# Editing a nanobody against a HicB family antitoxin

The target is a HicB family antitoxin from a type II toxin-antitoxin system, or possibly one domain of it.

Target sequence: MKKYKIYFRINEYLMINNYEEIKGDLDSRVIAGKDEDDAISKLRKSLERYMKGTETRTYDLEIGSVEER

Starting nanobody, 125 residues: QVQLQESGGGLVQAGGSLRLSCAASGHTARIYAMGWFRQAPGKEREFVGAIGWDSGLTSYADSVKDRFTISRDNAKNTVYLEMNNLKPEDTAVYYCAAARRFISSFSSPGEYDYWGQGTQVTVSS

Predicted structure:
Amino acid sequence: MKKYKIYFRINEYLMINNYEEIKGDLDSRVIAGKDEDDAISKLRKSLERYMKGTETRTYDLEIGSVEER
Amino acid sequence: QVQLQESGGGLVQAGGSLRLSCAASGHTARIYAMGWFRQAPGKEREFVGAIGWDSGLTSYADSVKDRFTISRDNAKNTVYLEMNNLKPEDTAVYYCAAARRFISSFSSPGEYDYWGQGTQVTVSS
């Protein structure tokens, strides 16, 4: 297992009439994984509860740079 | 390094239905969105529809709205295009595309990083 610092954004779509894209703030977390993809998958799962949409708001996870630590 | 493989194309009578699949493999953890495009002989590549990977938010070209449906199965890294009430003008090679970062326009092919080889759909009158 290696540690990866993963930079990411949670982007929001507001669905009022037409959708509006709101880019999330850059955030980061250190996640252990077998490789980069495993660590990203674990990150995605850990964020699921914060990305639960409503009728007017929905979210997509954008993965940025990944640094092995 | 994402590989995309379309399947489900073929010959169908006008008014019929087909379901296309696009399976993603390789480094799929970064997928942000997936789209469907099509290209008929002598024409430019045309947007069909797209879906946000986590959100499930869909967008469709006006020409296919109410006839085509995009869905996803994230556990299988697969996106589907259900095509109903097919018309001869729907005849084209259908391409799956994937983006790994934020895209400001789902309909712009230049925003997609990975492309499949395409699957032929032929609608006879």

Numbering runs sequentially along each chain, without an antibody scheme. All structures and changes in binding here are computed, and none is measured.

The starting design uses all three binding loops. CDR1 lies against the target's helix at E36, D37, I40 and R44, and reaches its strands through Y32. CDR2 meets the target stretch from T58 to L61, with the binder's L57 against Y13, M15 and Y19. CDR3 rests F102 and F106 near the target's Y19, E21 and K23.

Each mutant is built on the incumbent, the best design so far, and compared with it.

## Mutant 1

The edit is G to D at position 52 in CDR2, where the glycine only grazes the target's D60. Binding is predicted to be far worse, and no reliable pose emerges. A carboxylate beside D60 probably brings both crowding and charge repulsion.

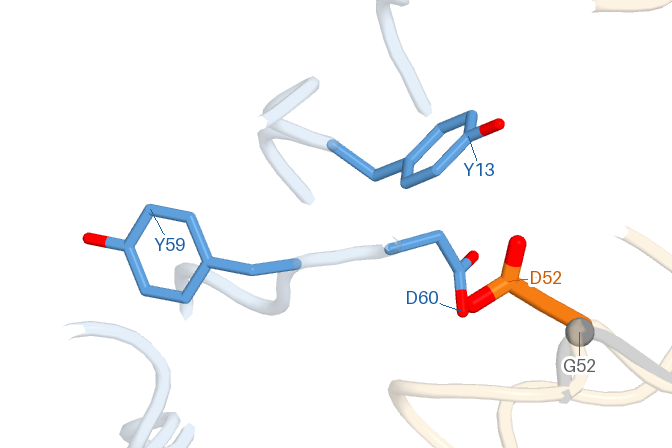
G to D at binder position 52, overlaid on the earlier pose near target Y13, Y59 and D60, with the old side chain gray, the new one orange and target residues blue. Dashes in these pictures mark polar contacts in a single prediction; some don't hold up in repeat predictions, and the text doesn't count them.

## Mutant 2

This mutant combines G to K at position 52, beside the target's D60, with S to Q at position 55. The serine packs against target T58, pairs backbones with Y59 and hydrogen-bonds to D60.

The computed verdict is a much poorer binder, with its placement uncertain. Both new side chains may be too long for this close approach, though their effects cannot be separated.

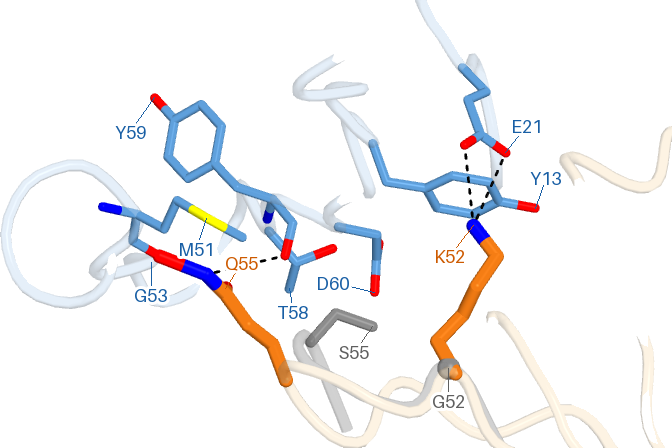
G to K at position 52 and S to Q at position 55, near target Y13, T58, Y59 and D60.

## Mutant 3

Next is R to T at position 30 in CDR1. The arginine forms a salt bridge with target E36, lies against I63 and hydrogen-bonds to the backbone of G64.

The nanobody is now expected to bind less readily. The pose shifts, T30 settles against target D37 and I40, and the binder's R100 takes up a salt bridge with E36. Threonine seems too short to link helix and strand as arginine does.

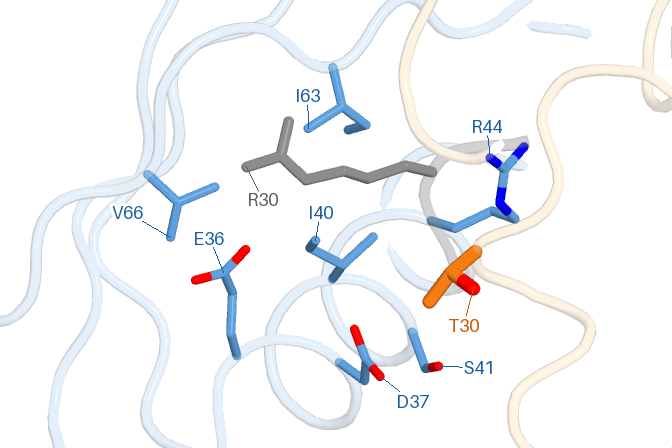
R to T at position 30, with target E36, D37, I40 and I63.

## Mutant 4

Here G to Y at position 52, next to target D60, joins D to R at position 54. The aspartate makes a salt bridge with target R44, contacts M51 and D60, and hydrogen-bonds to L61's backbone.

This pair may well bind far less tightly than the incumbent, and the model cannot place it reliably. Added bulk and a positive charge facing R44 are both plausible causes.

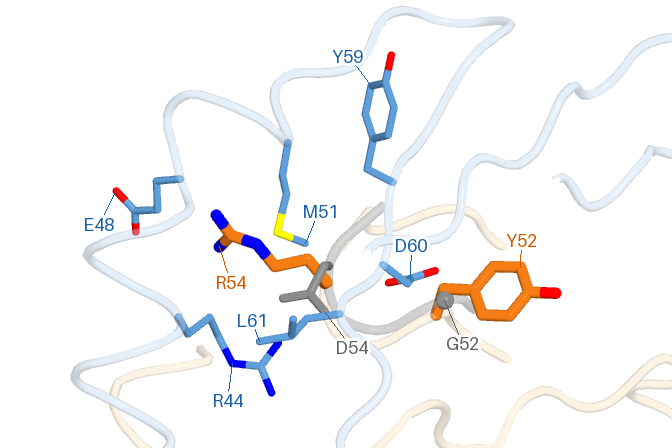
G to Y at position 52 and D to R at position 54, near target R44, M51, D60 and L61.

## Mutant 5

The edits are W to R at position 53 in CDR2 and F to Y at position 102 in CDR3. The tryptophan's backbone hydrogen-bonds to target D60. The phenylalanine lies against target E21 and K23, its backbone bonded to E62.

Together they boost predicted binding, and this mutant becomes the incumbent. R53 packs against target R44 despite their like charges, while Y102 adds a hydrogen bond to E21, a natural partner for a hydroxyl. The backbone of binder T28 and A29 also bonds to target D37, replacing a bond from H27. Either edit could account for the gain.

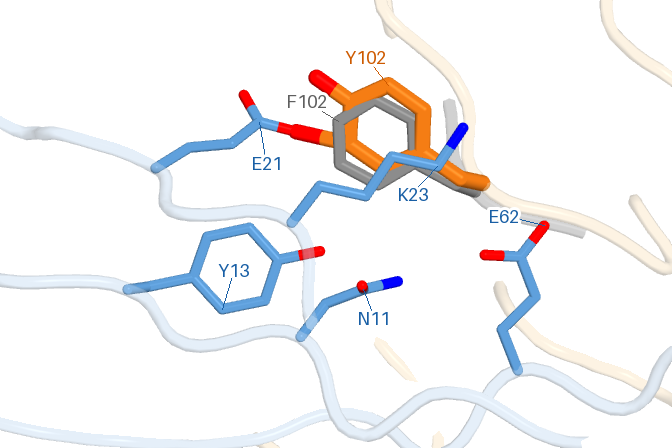
F to Y at position 102, with target E21, K23 and E62.

## Mutant 6

D to A at position 54 removes the carboxylate that reaches target R44 and the backbone of L61. With it introduced, the prediction is a large impairment.

A54 keeps only its packing and backbone bond with target D60. A methyl group probably suits this polar spot poorly.

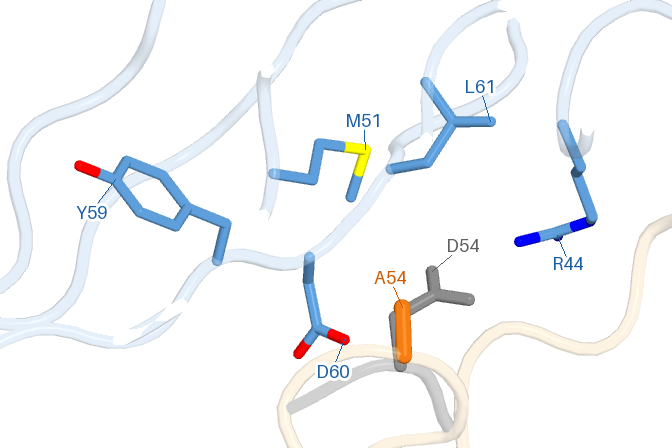
D to A at position 54, with target R44, M51, D60 and L61.

## Mutant 7

The edit is S to K at position 55. In the incumbent, this serine nestles against target Y13 and T58 within a network of hydrogen bonds to T58, Y59 and D60.

The modelled result is a far weaker binder with no trustworthy pose. Lysine could complement D60's charge, but its length probably disrupts the close backbone pairing.

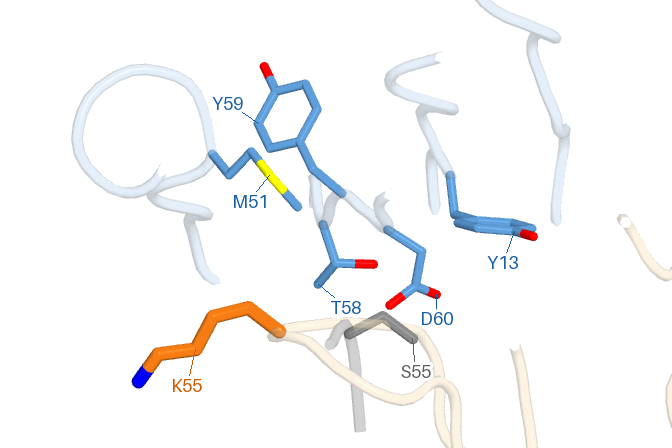
S to K at position 55, near target Y13, T58, Y59 and D60.

## Mutant 8

This mutant pairs D to S at position 54, the partner of target R44, with R to G at position 101 in CDR3. That arginine only brushes target E62, I63 and G64.

The nanobody is predicted to bind more readily, and both edits carry forward. S54 retains its contacts with target D60, G101 has no lasting contact, and binder R30 now touches I40. The salt bridge to R44 is evidently dispensable here. Serine may help by staying polar without setting a negative charge beside D60, or glycine may relax CDR3.

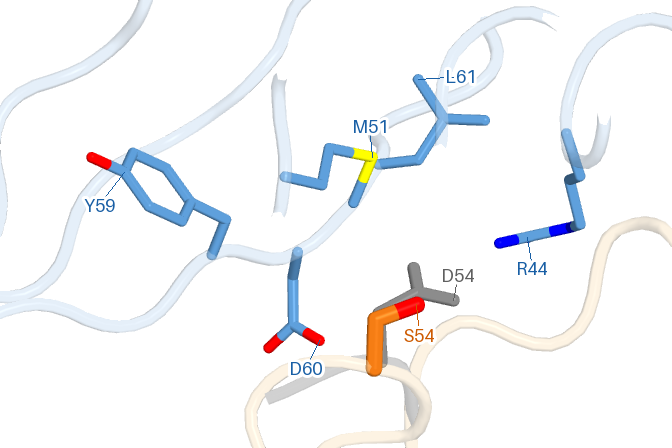
D to S at position 54, with target R44, M51, D60 and L61.

## Mutant 9

Here A to M at position 29 accompanies Y to P at position 102. The alanine sits against target D37 and I40, its backbone bonded to D37 and R44. The tyrosine contacts target E21 and E62.

The pair may well bind much less tightly, and its pose is unresolved. Methionine could crowd the helix, while proline removes the aromatic ring and constrains the loop.

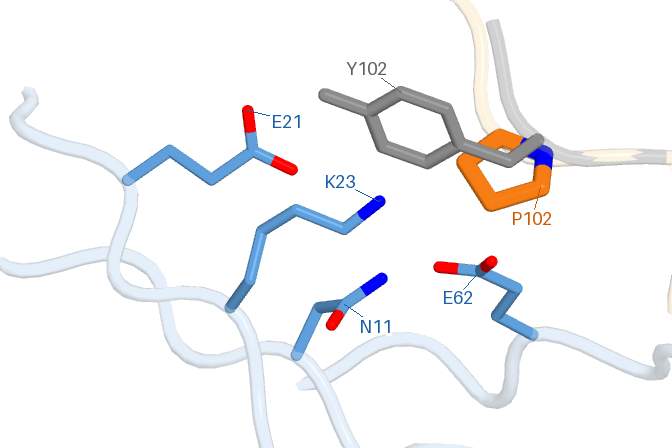
Y to P at position 102, overlaid on the earlier pose near target E21, K23 and E62.

## Mutant 10

R to W at position 53 restores the starting residue in place of the arginine lying against target R44. This reduces predicted binding.

W53 makes only glancing contact with target R44 and D60, though binder S54 gains a hydrogen bond to R44. Arginine's flexible chain apparently packs well enough here to offset the like charge.

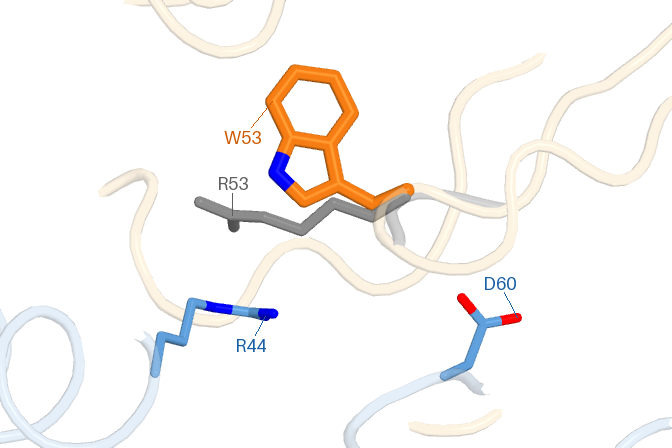
R to W at position 53, with target R44 and D60.

## Mutant 11

The edits are R to Y at position 53, against target R44, and S to D at position 55, in the network around T58 to D60.

With both introduced, computed binding falls sharply and no convincing pose remains. Aspartate may repel target D60, and tyrosine may fail to reproduce arginine's packing.

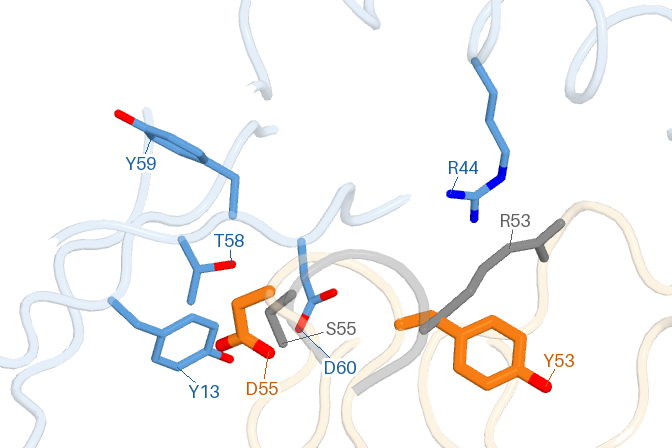
R to Y at position 53 and S to D at position 55, overlaid on the earlier pose near target R44, T58, Y59 and D60.

## Mutant 12

S to A at position 54 takes the hydroxyl from a residue that packs against target D60 and bonds to it through the backbone. The predicted verdict is a poorer binder.

A54 keeps the packing but loses that bond, and binder Y32 trades a hydrogen bond to target N11 for one to D60. Alanine has now trailed both aspartate and serine, suggesting that a small polar side chain helps position this loop.

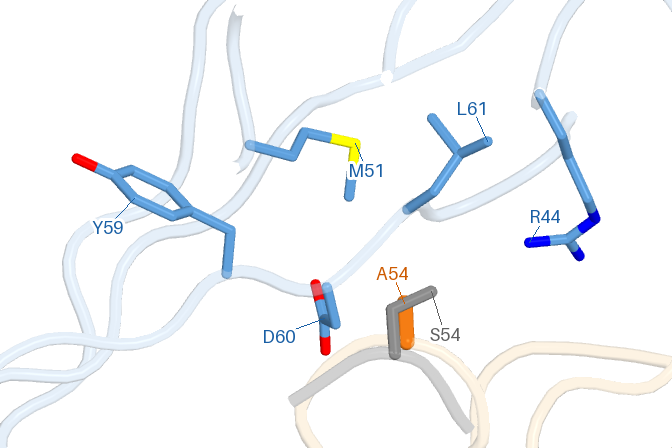
S to A at position 54, with target R44, D60 and L61.

## Mutant 13

The edit is I to A at position 103, a CDR3 residue without persistent target contact. The nanobody is expected to bind more readily, making this the incumbent.

A103 also stays clear of the target, but binder G101 gains a backbone-to-backbone hydrogen bond with target I63. Trimming the side chain may let the loop settle against the strand.

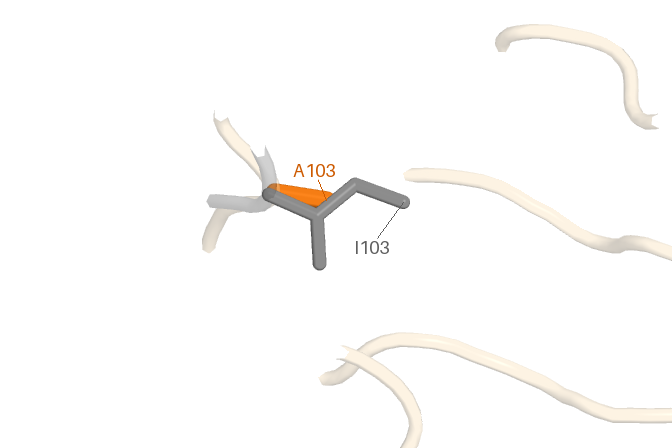
I to A at position 103, with no target residue close enough to draw.

## Mutant 14

Y to N at position 32 comes with R to W at position 53. The tyrosine hydrogen-bonds to target N11 and Y13 and lies across D60, L61 and E62. The arginine contacts target R44 and D60.

This mutant may well bind far less tightly. N32 moves to target E62 and I63, W53 hardly engages, and CDR1 loses several contacts with D37. Tryptophan was already unfavorable alone, and asparagine probably adds to the cost because it cannot span the strands.

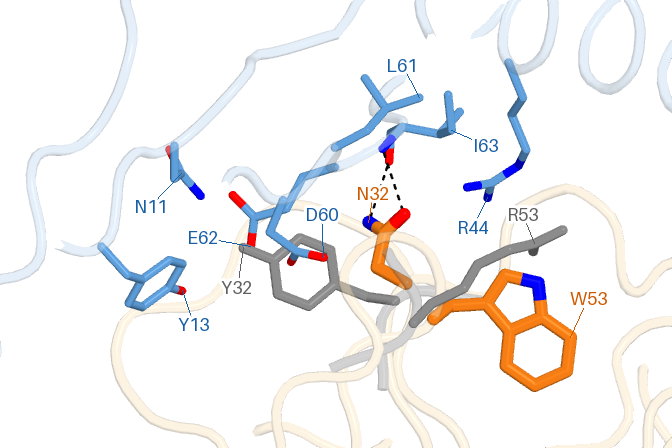
Y to N at position 32 and R to W at position 53, with target N11, Y13, R44 and D60 to I63.

## Mutant 15

Next is T to E at position 28 in CDR1, whose backbone hydrogen-bonds to target D37. The edit greatly reduces predicted binding and leaves the placement in doubt. A negative charge near the acidic end of the helix is a likely cause.

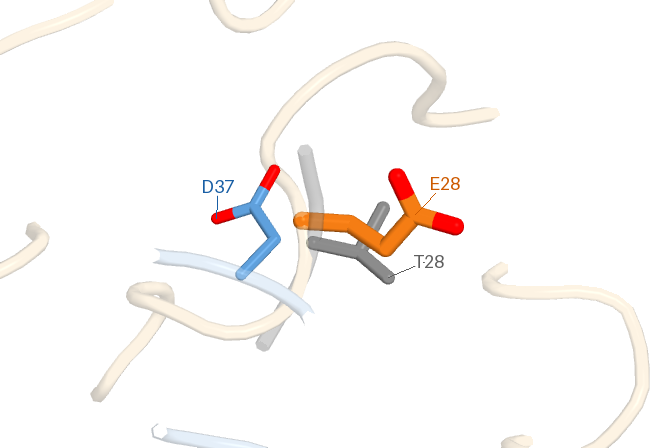
T to E at position 28, beside target D37.

## Mutant 16

R to S at position 100 replaces a CDR3 arginine with no consistent target contact. The prediction is an improvement, and the edit is kept.

S100 makes no stable contact either, and binder R30 loses a hydrogen bond to target I63's backbone. The contacts do not explain this gain.

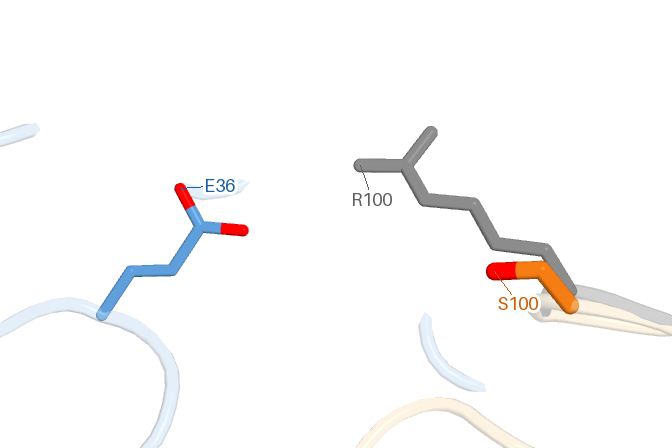
R to S at position 100, with target E36.

## Mutant 17

G to Y at position 52 now comes alone, replacing the glycine that skims target D60. The computed verdict is a weaker binder.

Y52 packs against target Y13 and D60, but binder G101 loses its backbone bond with I63. The ring finds room, apparently at the expense of the fit elsewhere.

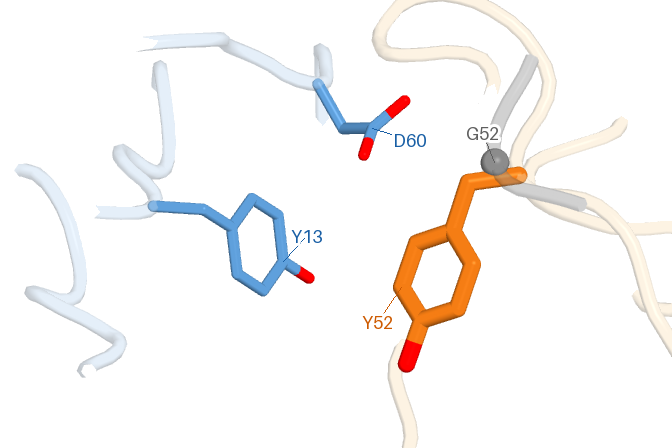
G to Y at position 52, with target Y13 and D60.

## Mutant 18

G to Y at position 52, beside target D60, is combined with R to E at position 53, which contacts R44 and D60.

The nanobody is predicted to bind far less readily, without a dependable pose. Since tyrosine alone costs less, glutamate seems to add harm. It could pair with target R44, but repulsion from D60 may matter more.

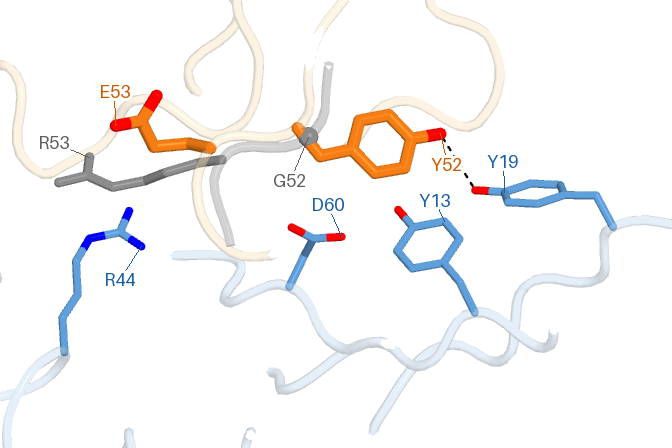
G to Y at position 52 and R to E at position 53, near target Y13, R44 and D60.

## The best design and what the target wants

Mutant 16 is the best overall, carrying R53, S54, S100, G101, Y102 and A103. It is predicted to bind far better than the starting design, and its interface is modelled with confidence.

Final sequence: QVQLQESGGGLVQAGGSLRLSCAASGHTARIYAMGWFRQAPGKEREFVGAIGRSSGLTSYADSVKDRFTISRDNAKNTVYLEMNNLKPEDTAVYYCAAASGYASSFSSPGEYDYWGQGTQVTVSS

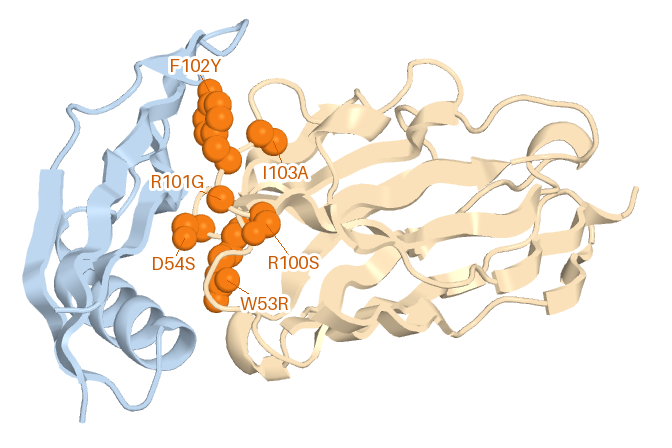
The final complex, target pale blue and binder pale orange, with side chains that differ from the start as orange spheres.

In CDR1, the predictions favor a long, positive R30 reaching target E36 and a Y32 whose ring and hydroxyl span the strands. T28 and A29 hold their backbone close to target D37.

In CDR2, they favor glycine at 52, arginine over tryptophan at 53, a small polar residue at 54, and serine at 55 pairing with the target's strand. L57 supplies hydrophobic packing against target Y13, M15 and Y19, though it is never varied.

In CDR3, the favored arrangement has Y102 bonded to target E21 and small residues at 100, 101 and 103, with the backbone of 101 meeting I63. The individual benefits of Y102, G101 and S54 remain uncertain, since each arrives in a pair.

The predictions argue against bulk at binder positions 52 and 55, alanine at 54, shortening R30 or Y32, and new acidic side chains near the target's D37 and D60.